Comparing nanobody variants against a Myxococcaceae YfiR family protein

An arginine set among phenylalanines on a helix is the most distinctive residue of this site on a YfiR family protein from Myxococcaceae. It offers a binder both a charged tip to pair with and a long carbon stem to lean against. The binder here is a nanobody (VHH). All structures and binding effects below are computed, not measured.

Target sequence: MGSQSILRFIPVLAALVLLPGEAWTEAGGPPEAEVKAEFLERFTRFIDWPQGGFKNPEAPFALCLLGRTPLEPYLARMARTRRIKDRSIQVRTLAGPGEVEGCSLVWISPEAAGSLEQVLERTAGKAILTVGDTEGLAARGAHINLKREGTRLTFDINVAQAKRSGLRFSSQLLQLGNLVGGEAPP

Starting nanobody: DVQLVESGGGLVQPGGSLRLSCAASGFSFRFYDMGWFRQAPGKEREFIGAISSSDGSTYYAVSEKGRFTISRDNSKNTLYLQMNSLRPEDTAVYYCAALIYFGGFNPESAEVVYWGQGTLVTVSS

Predicted starting complex, target first:
Amino acid sequence: MGSQSILRFIPVLAALVLLPGEAWTEAGGPPEAEVKAEFLERFTRFIDWPQGGFKNPEAPFALCLLGRTPLEPYLARMARTRRIKDRSIQVRTLAGPGEVEGCSLVWISPEAAGSLEQVLERTAGKAILTVGDTEGLAARGAHINLKREGTRLTFDINVAQAKRSGLRFSSQLLQLGNLVGGEAPP
Amino acid sequence: DVQLVESGGGLVQPGGSLRLSCAASGFSFRFYDMGWFRQAPGKEREFIGAISSSDGSTYYAVSEKGRFTISRDNSKNTLYLQMNSLRPEDTAVYYCAALIYFGGFNPESAEVVYWGQGTLVTVSS
Repeated sequence: MGSQSILRFIPVLAALVLLPGEAWTEAGGPPEAEVKAEFLERFTRFIDWPQGGFKNPEAPFALCLLGRTPLEPYLARMARTRRIKDRSIQVRTLAGPGEVEGCSLVWISPEAAGSLEQVLERTAGKAILTVGDTEGLAARGAHINLKREGTRLTFDINVAQAKRSGLRFSSQLLQLGNLVGGEAPP
Repeated sequence: DVQLVESGGGLVQPGGSLRLSCAASGFSFRFYDMGWFRQAPGKEREFIGAISSSDGSTYYAVSEKGRFTISRDNSKNTLYLQMNSLRPEDTAVYYCAALIYFGGFNPESAEVVYWGQGTLVTVSS
């Protein structure tokens, strides 16, 4: 005796295979990288570069990338439409830490974080801002590291490095960041 | 290309209500704080309010006195402004804006990254 209920329902096999989803996002890179690029430009508004930090009055603001970074397309877009310190923005991809001395700002990607000590040596006493998003980078001597807190970015500032550099950090910027590195590392 | 396109403006009678929308494209909407501004004829552009990308909290200029409500739908990349109890003084071009709170969570530290095109709201009998 089959107690067959009426099962005329065929399971809807609505493509049980889930697609990767945002395949087209490959062209733009991660959305977080876009906001990080905006933070880089904003930092420059609160930091003064001495005039001697540039070769001449027409020299570009050299925004240098050490290692591969998803920030590059957003910084390139910014360079076409904006200026920093009344200068054109020149985005440069560096072959290695030996090329940092001509830079105004060096972005140190995670893959280049191991080169931080070389970067610090070559930038010592020069007006070159060092920024990255690797955990602990500022504590290790970079000026600033970005970090994620939920969906919002925050940043650490190395106080000793800020005081030693040829750059002048505004008190407003120091109040907005999480201050680390109260003295130079050993 | 970045675009912020407001819609829903038009003519409305005093005491009426209007809902503005702002459709965003060309940037990562969900990571930006978003805000509304307006500019009445012959006046400077003024801040209305903003909504956080991080927790959806809102902040309003004191002059609005609870008549306006800001909301967002990240799945549609759309910002909204609900306006109630409209008065002739609310006649203005309304702009949405993408914001960054560079210096923390203080509304005075909000900086506009992208401006919308504007939509006209006219409150008149």

Numbering runs sequentially along each chain, with no antibody scheme. In the starting model, the nanobody's CDR3 places Phe102 in a hydrophobic patch beside that arginine, target Arg42. Binder Ile100 and Val113 rest against target Glu38, and binder Glu111 forms salt bridges with target Arg42 and Arg45. In CDR1, Ser28 and Tyr32 hydrogen-bond to target Glu34. The target's Arg152 is held by a salt bridge from Asp33 of CDR1 and a hydrogen bond from Ser52 of CDR2. Every candidate is made from, and compared with, the best design so far, and all mutations are in the nanobody.

The first candidate is Phe31Tyr/Ser53Gly/Tyr101Trp, one mutation in each CDR. Phe31 lies against target Pro31, while Ser53 and Tyr101 only graze target Arg152. Predicted binding is about the same, so the starting design stays. In a shifted pose, Trp101 rests on Arg152, Tyr31 makes only light contacts and Gly53 has no consistent partner. Gains and losses may cancel.

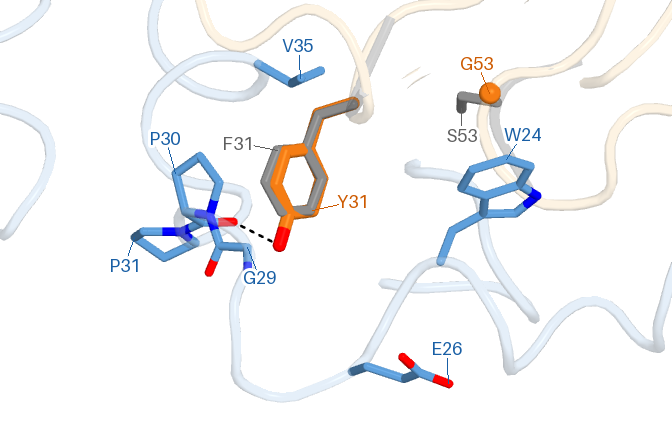
Phe31Tyr and Ser53Gly are shown with target Glu26, Pro31 and Val35, with old side chains gray, new ones orange and target residues blue. The close-ups each come from a single predicted structure, whose polar contacts are dashed; only those that persist from model to model count as bonds in the text.

Next comes Tyr32His/Phe102Tyr/Phe105Lys. Tyr32 bonds to target Glu34, and Phe105 in CDR3 leans on target Arg152. Phe102 sits among target Phe39, Arg42, Phe43, Phe46, Phe155, Leu173 and Leu176. The predicted effect is strongly negative, and no reliable pose emerges. A hydroxyl in a greasy pocket, a lysine beside an arginine and a shorter reach toward Glu34 could each be costly.

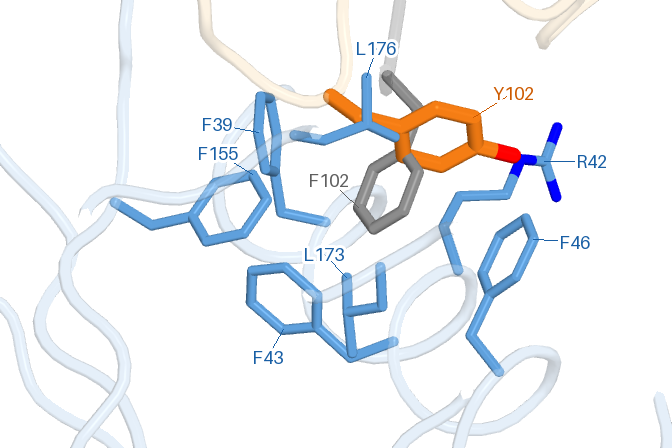
Phe102Tyr is shown among target Phe39, Arg42, Phe43, Phe46 and Phe155.

Ile100Leu alters a single CDR3 residue, which contacts target Glu38 and Phe39. Predicted binding is weaker, and the nanobody's placement becomes uncertain. Leucine and isoleucine match in size and are similarly hydrophobic, so shape is the likely cause: a side chain that branches next to the backbone may fit this helix better.

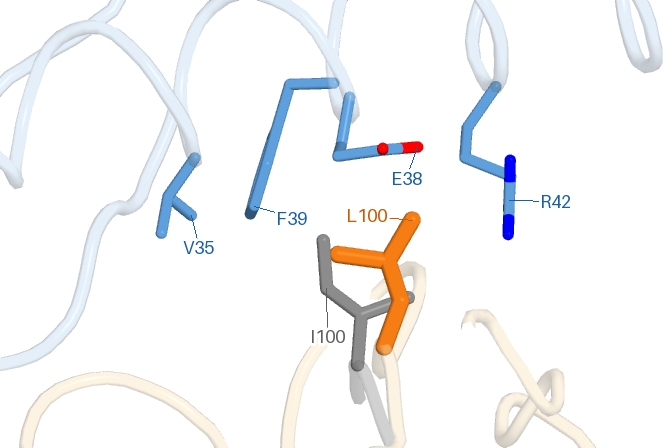
Ile100Leu appears beside target Val35, Glu38, Phe39 and Arg42.

Ser53Tyr/Ser54Ile enlarges two CDR2 serines. Both brush target Arg152, and Ser54 also brushes target Thr151. Predicted binding hardly moves, and the pair is not kept. Ile54 now packs against both target residues, while Tyr53 just reaches Thr151. Extra contact at this edge seems to be worth little.

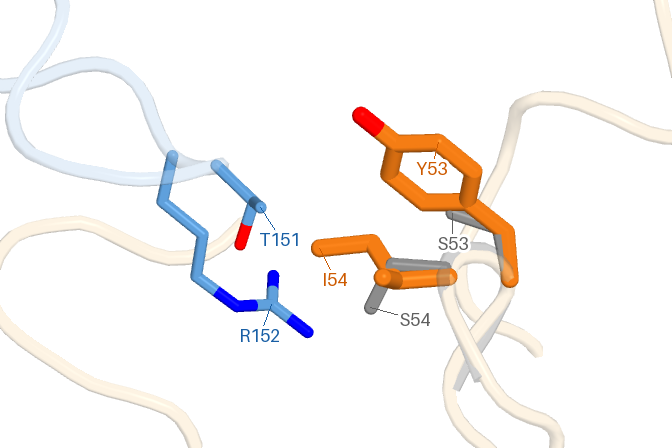
Ser53Tyr and Ser54Ile are drawn with target Thr151 and Arg152.

In Tyr32Thr/Tyr114Lys, the first tyrosine is the partner of target Glu34, and the second, at the end of CDR3, lightly touches target Glu38 and Arg77. The result is much weaker predicted binding, with no dependable pose. Threonine is probably too short to reproduce the bond to Glu34, though the lysine may share the blame.

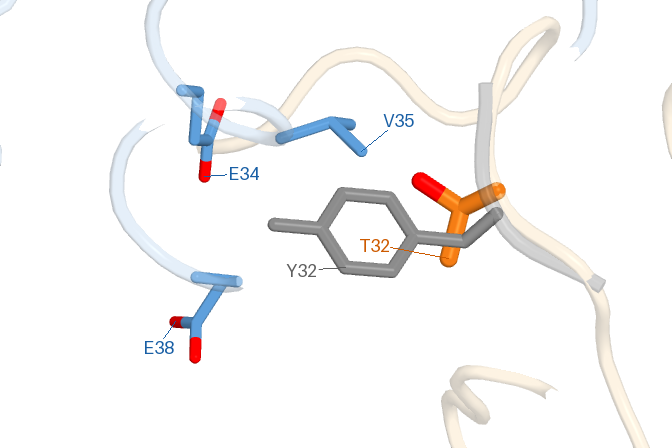
Tyr32Thr is shown with target Glu34, Val35 and Glu38.

Phe31Lys/Tyr114Phe replaces the ring on target Pro31 and removes the hydroxyl from the tyrosine near target Glu38 and Arg77. This has a large negative effect on predicted binding. The complex cannot be modelled with confidence, so the cause stays open. Lysine is plausibly a poor partner for proline's nonpolar ring, but the missing hydroxyl could matter too.

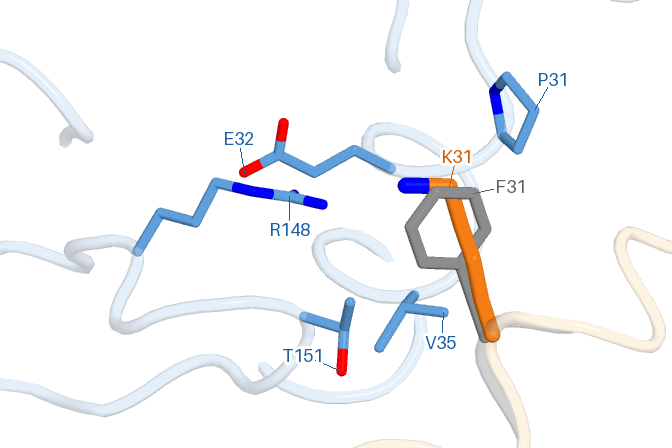
Phe31Lys appears with target Pro31, Glu32 and Val35.

Phe31Ile/Val112Asp/Tyr114Gln changes those same two positions along with Val112, a CDR3 residue that skims target Arg42. Predicted binding is far weaker, and no clear pose is found. An aspartate near an arginine looks attractive on paper, but any benefit may be outweighed by the loss of two aromatic rings or by a disturbed CDR3 conformation.

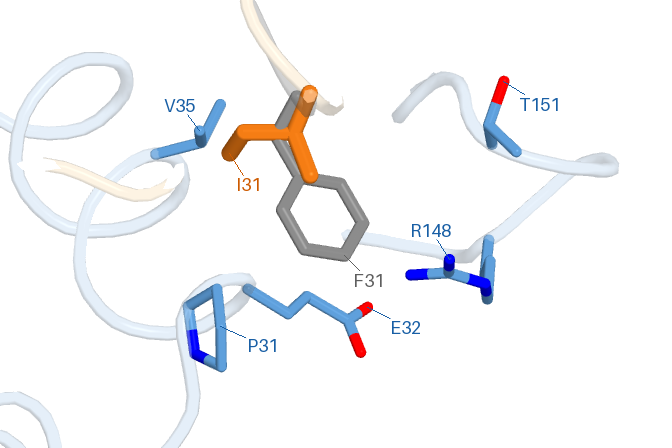
Phe31Ile is drawn with target Pro31, Glu32 and Val35.

Tyr101Phe takes the hydroxyl off a CDR3 ring that has only glancing contact with target Arg152. Predicted binding is much stronger, and this becomes the best design so far. The pose shifts, and Phe101 lightly touches target Phe39, Arg152 and Leu153. Those contacts alone do not explain so large a gain. Perhaps shedding a polar group lets the loop settle more comfortably against the hydrophobic surface.

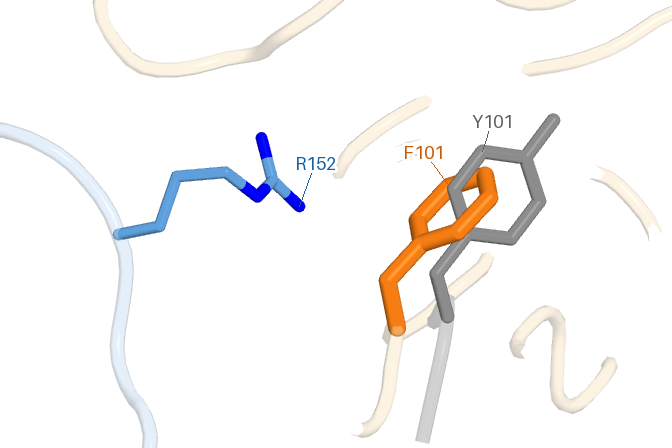
Tyr101Phe is shown next to target Arg152.

With Phe101 in place, the next candidate is Phe27Ile/Phe31Met, both in CDR1. Phe27 grazes target Glu34, and Phe31 still rests on target Pro31. The predicted effect is roughly neutral, so neither mutation is carried forward. The nanobody shifts: Ile27 has no lasting contact, Met31 meets target Val180 and Gly182, and binder Tyr32 loses its packing against target Glu38. Apparently neither phenylalanine is essential.

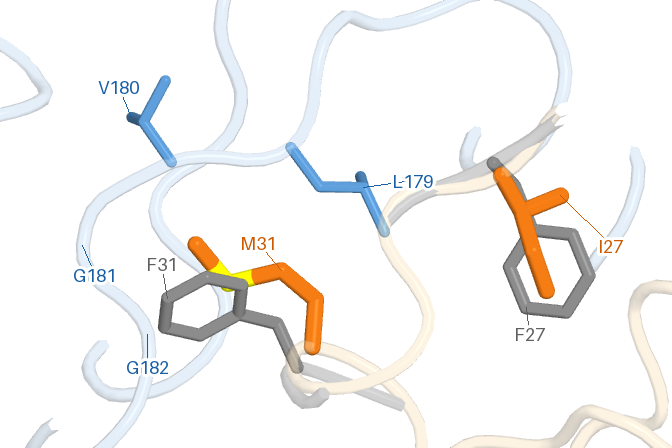
Phe27Ile and Phe31Met appear with target Leu179, Val180, Gly181 and Gly182.

Tyr32Leu/Ile100Asn/Ser109Asn involves both CDR1 and CDR3. Tyr32 by now lies across target Glu34, Val35 and Glu38 while keeping its hydrogen bond. Ile100 contacts target Glu38, Phe39 and Arg42, and Ser109 just reaches target Leu176. Predicted binding comes out far weaker, without a trustworthy pose. Leucine's side chain cannot hydrogen-bond, and asparagine brings a polar amide toward Phe39, so either could be responsible.

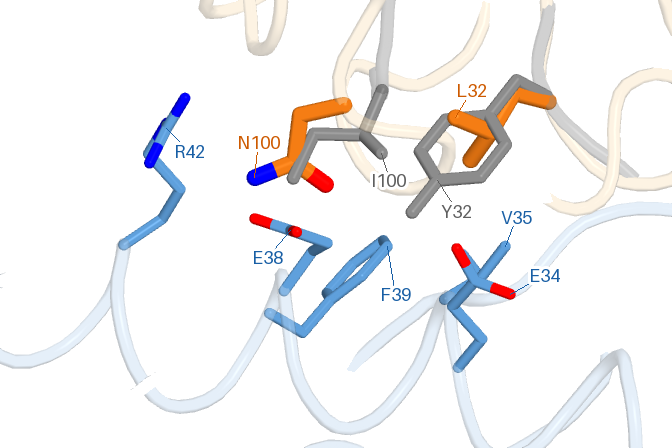
Tyr32Leu and Ile100Asn are shown with target Glu34, Val35, Glu38, Phe39 and Arg42.

Phe31Tyr/Ile100Val/Phe102Leu adds a hydroxyl to the ring on target Pro31, shortens the isoleucine on target Glu38, Phe39 and Arg42, and replaces the ring in the target's phenylalanine pocket. The predicted effect is positive, and all three mutations join the best design so far. Tyr31 stays on Pro31, Val100 keeps only Phe39, and Leu102 contacts target Phe39, Arg42, Phe46 and Leu176, giving up Phe43 and Phe155. The reduced contact does not explain the gain. Leucine may fit the pocket with less strain, but no single mutation can be credited.

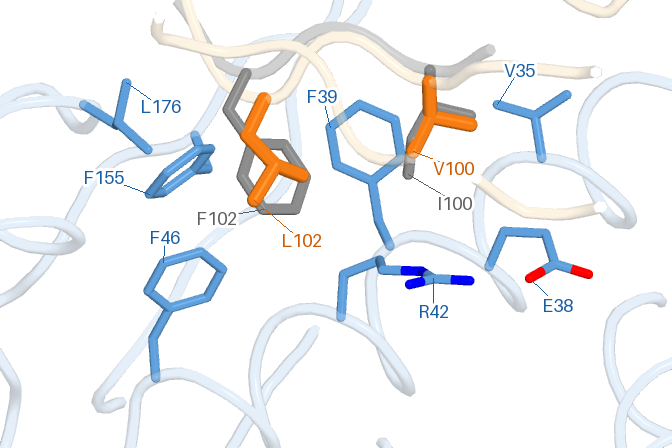
Ile100Val and Phe102Leu are drawn with target Glu38, Phe39, Arg42, Phe46 and Leu176.

Val100Trp/Val112Gln swaps two CDR3 valines. Val100 rests on target Phe39, and Val112 makes a backbone hydrogen bond with target Arg42. Predicted binding is much weaker. The nanobody adopts a different pose, with Trp100 against target Phe39, Arg42, Phe43, Phe46, Phe155 and Leu176 and making a backbone bond to Arg42, while Gln112 has no stable contact. The tryptophan seems to take over the pocket that binder Leu102 filled, burying itself well at the expense of the overall fit.

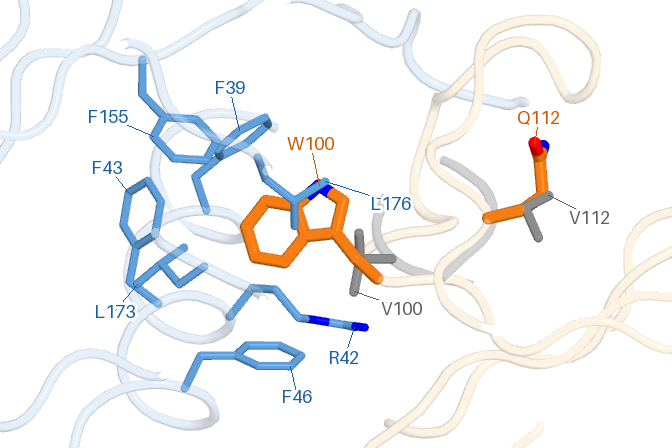
Val100Trp and Val112Gln appear with target Phe39, Arg42, Phe43, Phe46 and Phe155.

Phe27Arg/Tyr32Arg/Phe101Gln exchanges three aromatic residues. Phe27 brushes target Glu34, Tyr32 bonds to it and also lies on target Glu38, and Phe101 skims target Phe39, Arg152 and Leu153. The predicted effect is sharply negative, and the pose is unresolved. Arginines might complement the two glutamates, but charge probably cannot stand in for the shape and packing of these rings.

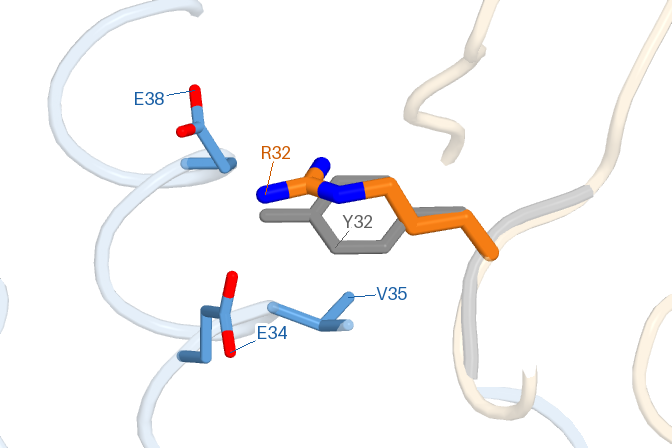
Tyr32Arg is shown beside target Glu34, Val35 and Glu38.

Ser52Tyr/Gly103Tyr/Val113Tyr puts tyrosine at three smaller positions. Ser52 hydrogen-bonds to target Arg152, Gly103 in CDR3 grazes target Leu176, and Val113 sits against target Glu38. Much weaker binding is predicted, with no convincing placement. Crowding is a reasonable guess, and losing the serine's hydrogen bond may add to it.

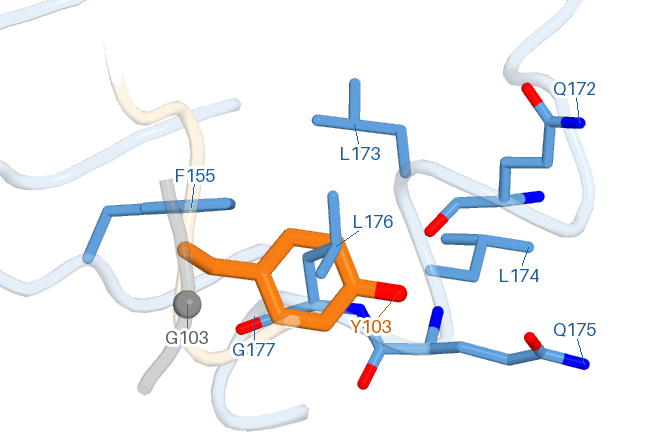
Gly103Tyr is drawn with target Phe155, Leu173, Gln175 and Leu176.

Leu102Ile/Gly103Ala/Val113Asp changes the leucine in the pocket, the adjoining glycine near target Leu176 and the valine on target Glu38. Here the predicted effect is large and negative, and there is no reliable pose to inspect. Asp113 could be repelled by Glu38, while the other two mutations may restrict the backbone where CDR3 enters the pocket.

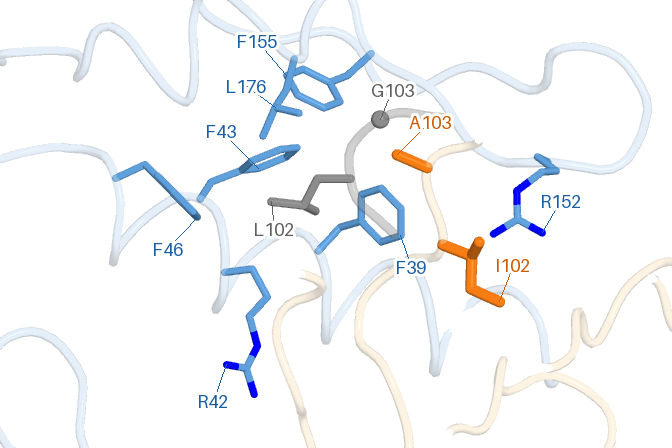
Leu102Ile and Gly103Ala appear with target Phe39, Arg42, Phe46 and Leu176.

Ser54Gly/Val100Ile removes a CDR2 serine that now hydrogen-bonds to target Thr151 and returns the valine on target Phe39 to isoleucine. Predicted binding is stronger, and both mutations are kept. In a shifted pose, Ile100 spans target Glu38, Phe39 and Arg42, and binder Tyr32 gains packing on target Val35. Gly54 only brushes Thr151, and binder Tyr114 loses a hydrogen bond to target Arg82. Fuller packing along the helix may outweigh the lost bonds, although the two mutations are not tested separately.

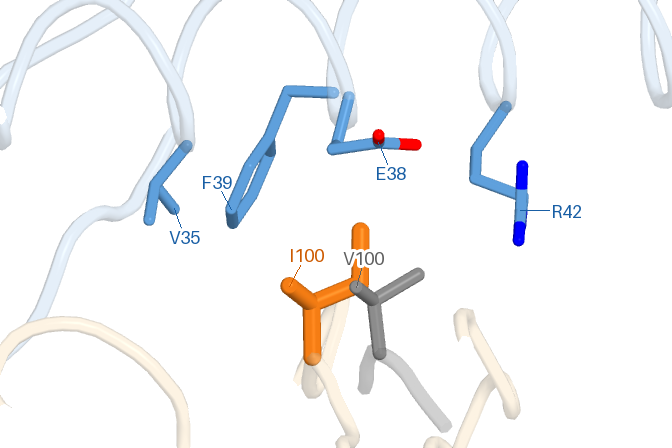
Val100Ile is shown with target Val35, Glu38, Phe39 and Arg42.

That candidate is the best overall, with a confidently modelled interface and much stronger predicted binding than the start. Its net changes are Phe31Tyr/Ser54Gly/Tyr101Phe/Phe102Leu.

Final nanobody: DVQLVESGGGLVQPGGSLRLSCAASGFSFRYYDMGWFRQAPGKEREFIGAISSGDGSTYYAVSEKGRFTISRDNSKNTLYLQMNSLRPEDTAVYYCAALIFLGGFNPESAEVVYWGQGTLVTVSS

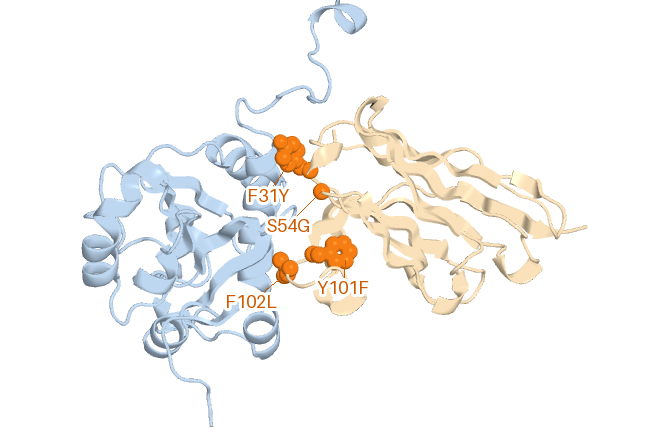
The whole final complex has the target in pale blue, the nanobody in pale orange and the side chains that differ from the start as orange spheres.

Taken together, the predictions favor a binder that lays moderately sized hydrophobic CDR3 side chains around target Phe39 and Arg42. Binder position 100 does best with a beta-branched residue, isoleucine or valine, and leucine alone is enough to weaken predicted binding. Position 101 prefers phenylalanine to tyrosine, the only gain traced to a single mutation. At 102, leucine or phenylalanine occupies the pocket. Nearby, the best design keeps Glu111 salt-bridged to target Arg42, Val112 bonded to it through the backbone, and Val113 on target Glu38.

Around that core, the favored models hold target Glu34 with Ser28 and Tyr32, hold target Arg152 with Asp33 and Ser52, and rest an aromatic ring on target Pro31. Binder positions 27, 31, 53 and 54 allow some variation. Every candidate that replaces Tyr32 or Tyr114 has far weaker predicted binding, though always alongside other mutations. With the same caveat, the predictions argue against polar groups at 100 to 102, tryptophan at 100, bulky residues at 52, 103 and 113, and new charges in place of side chains that pack.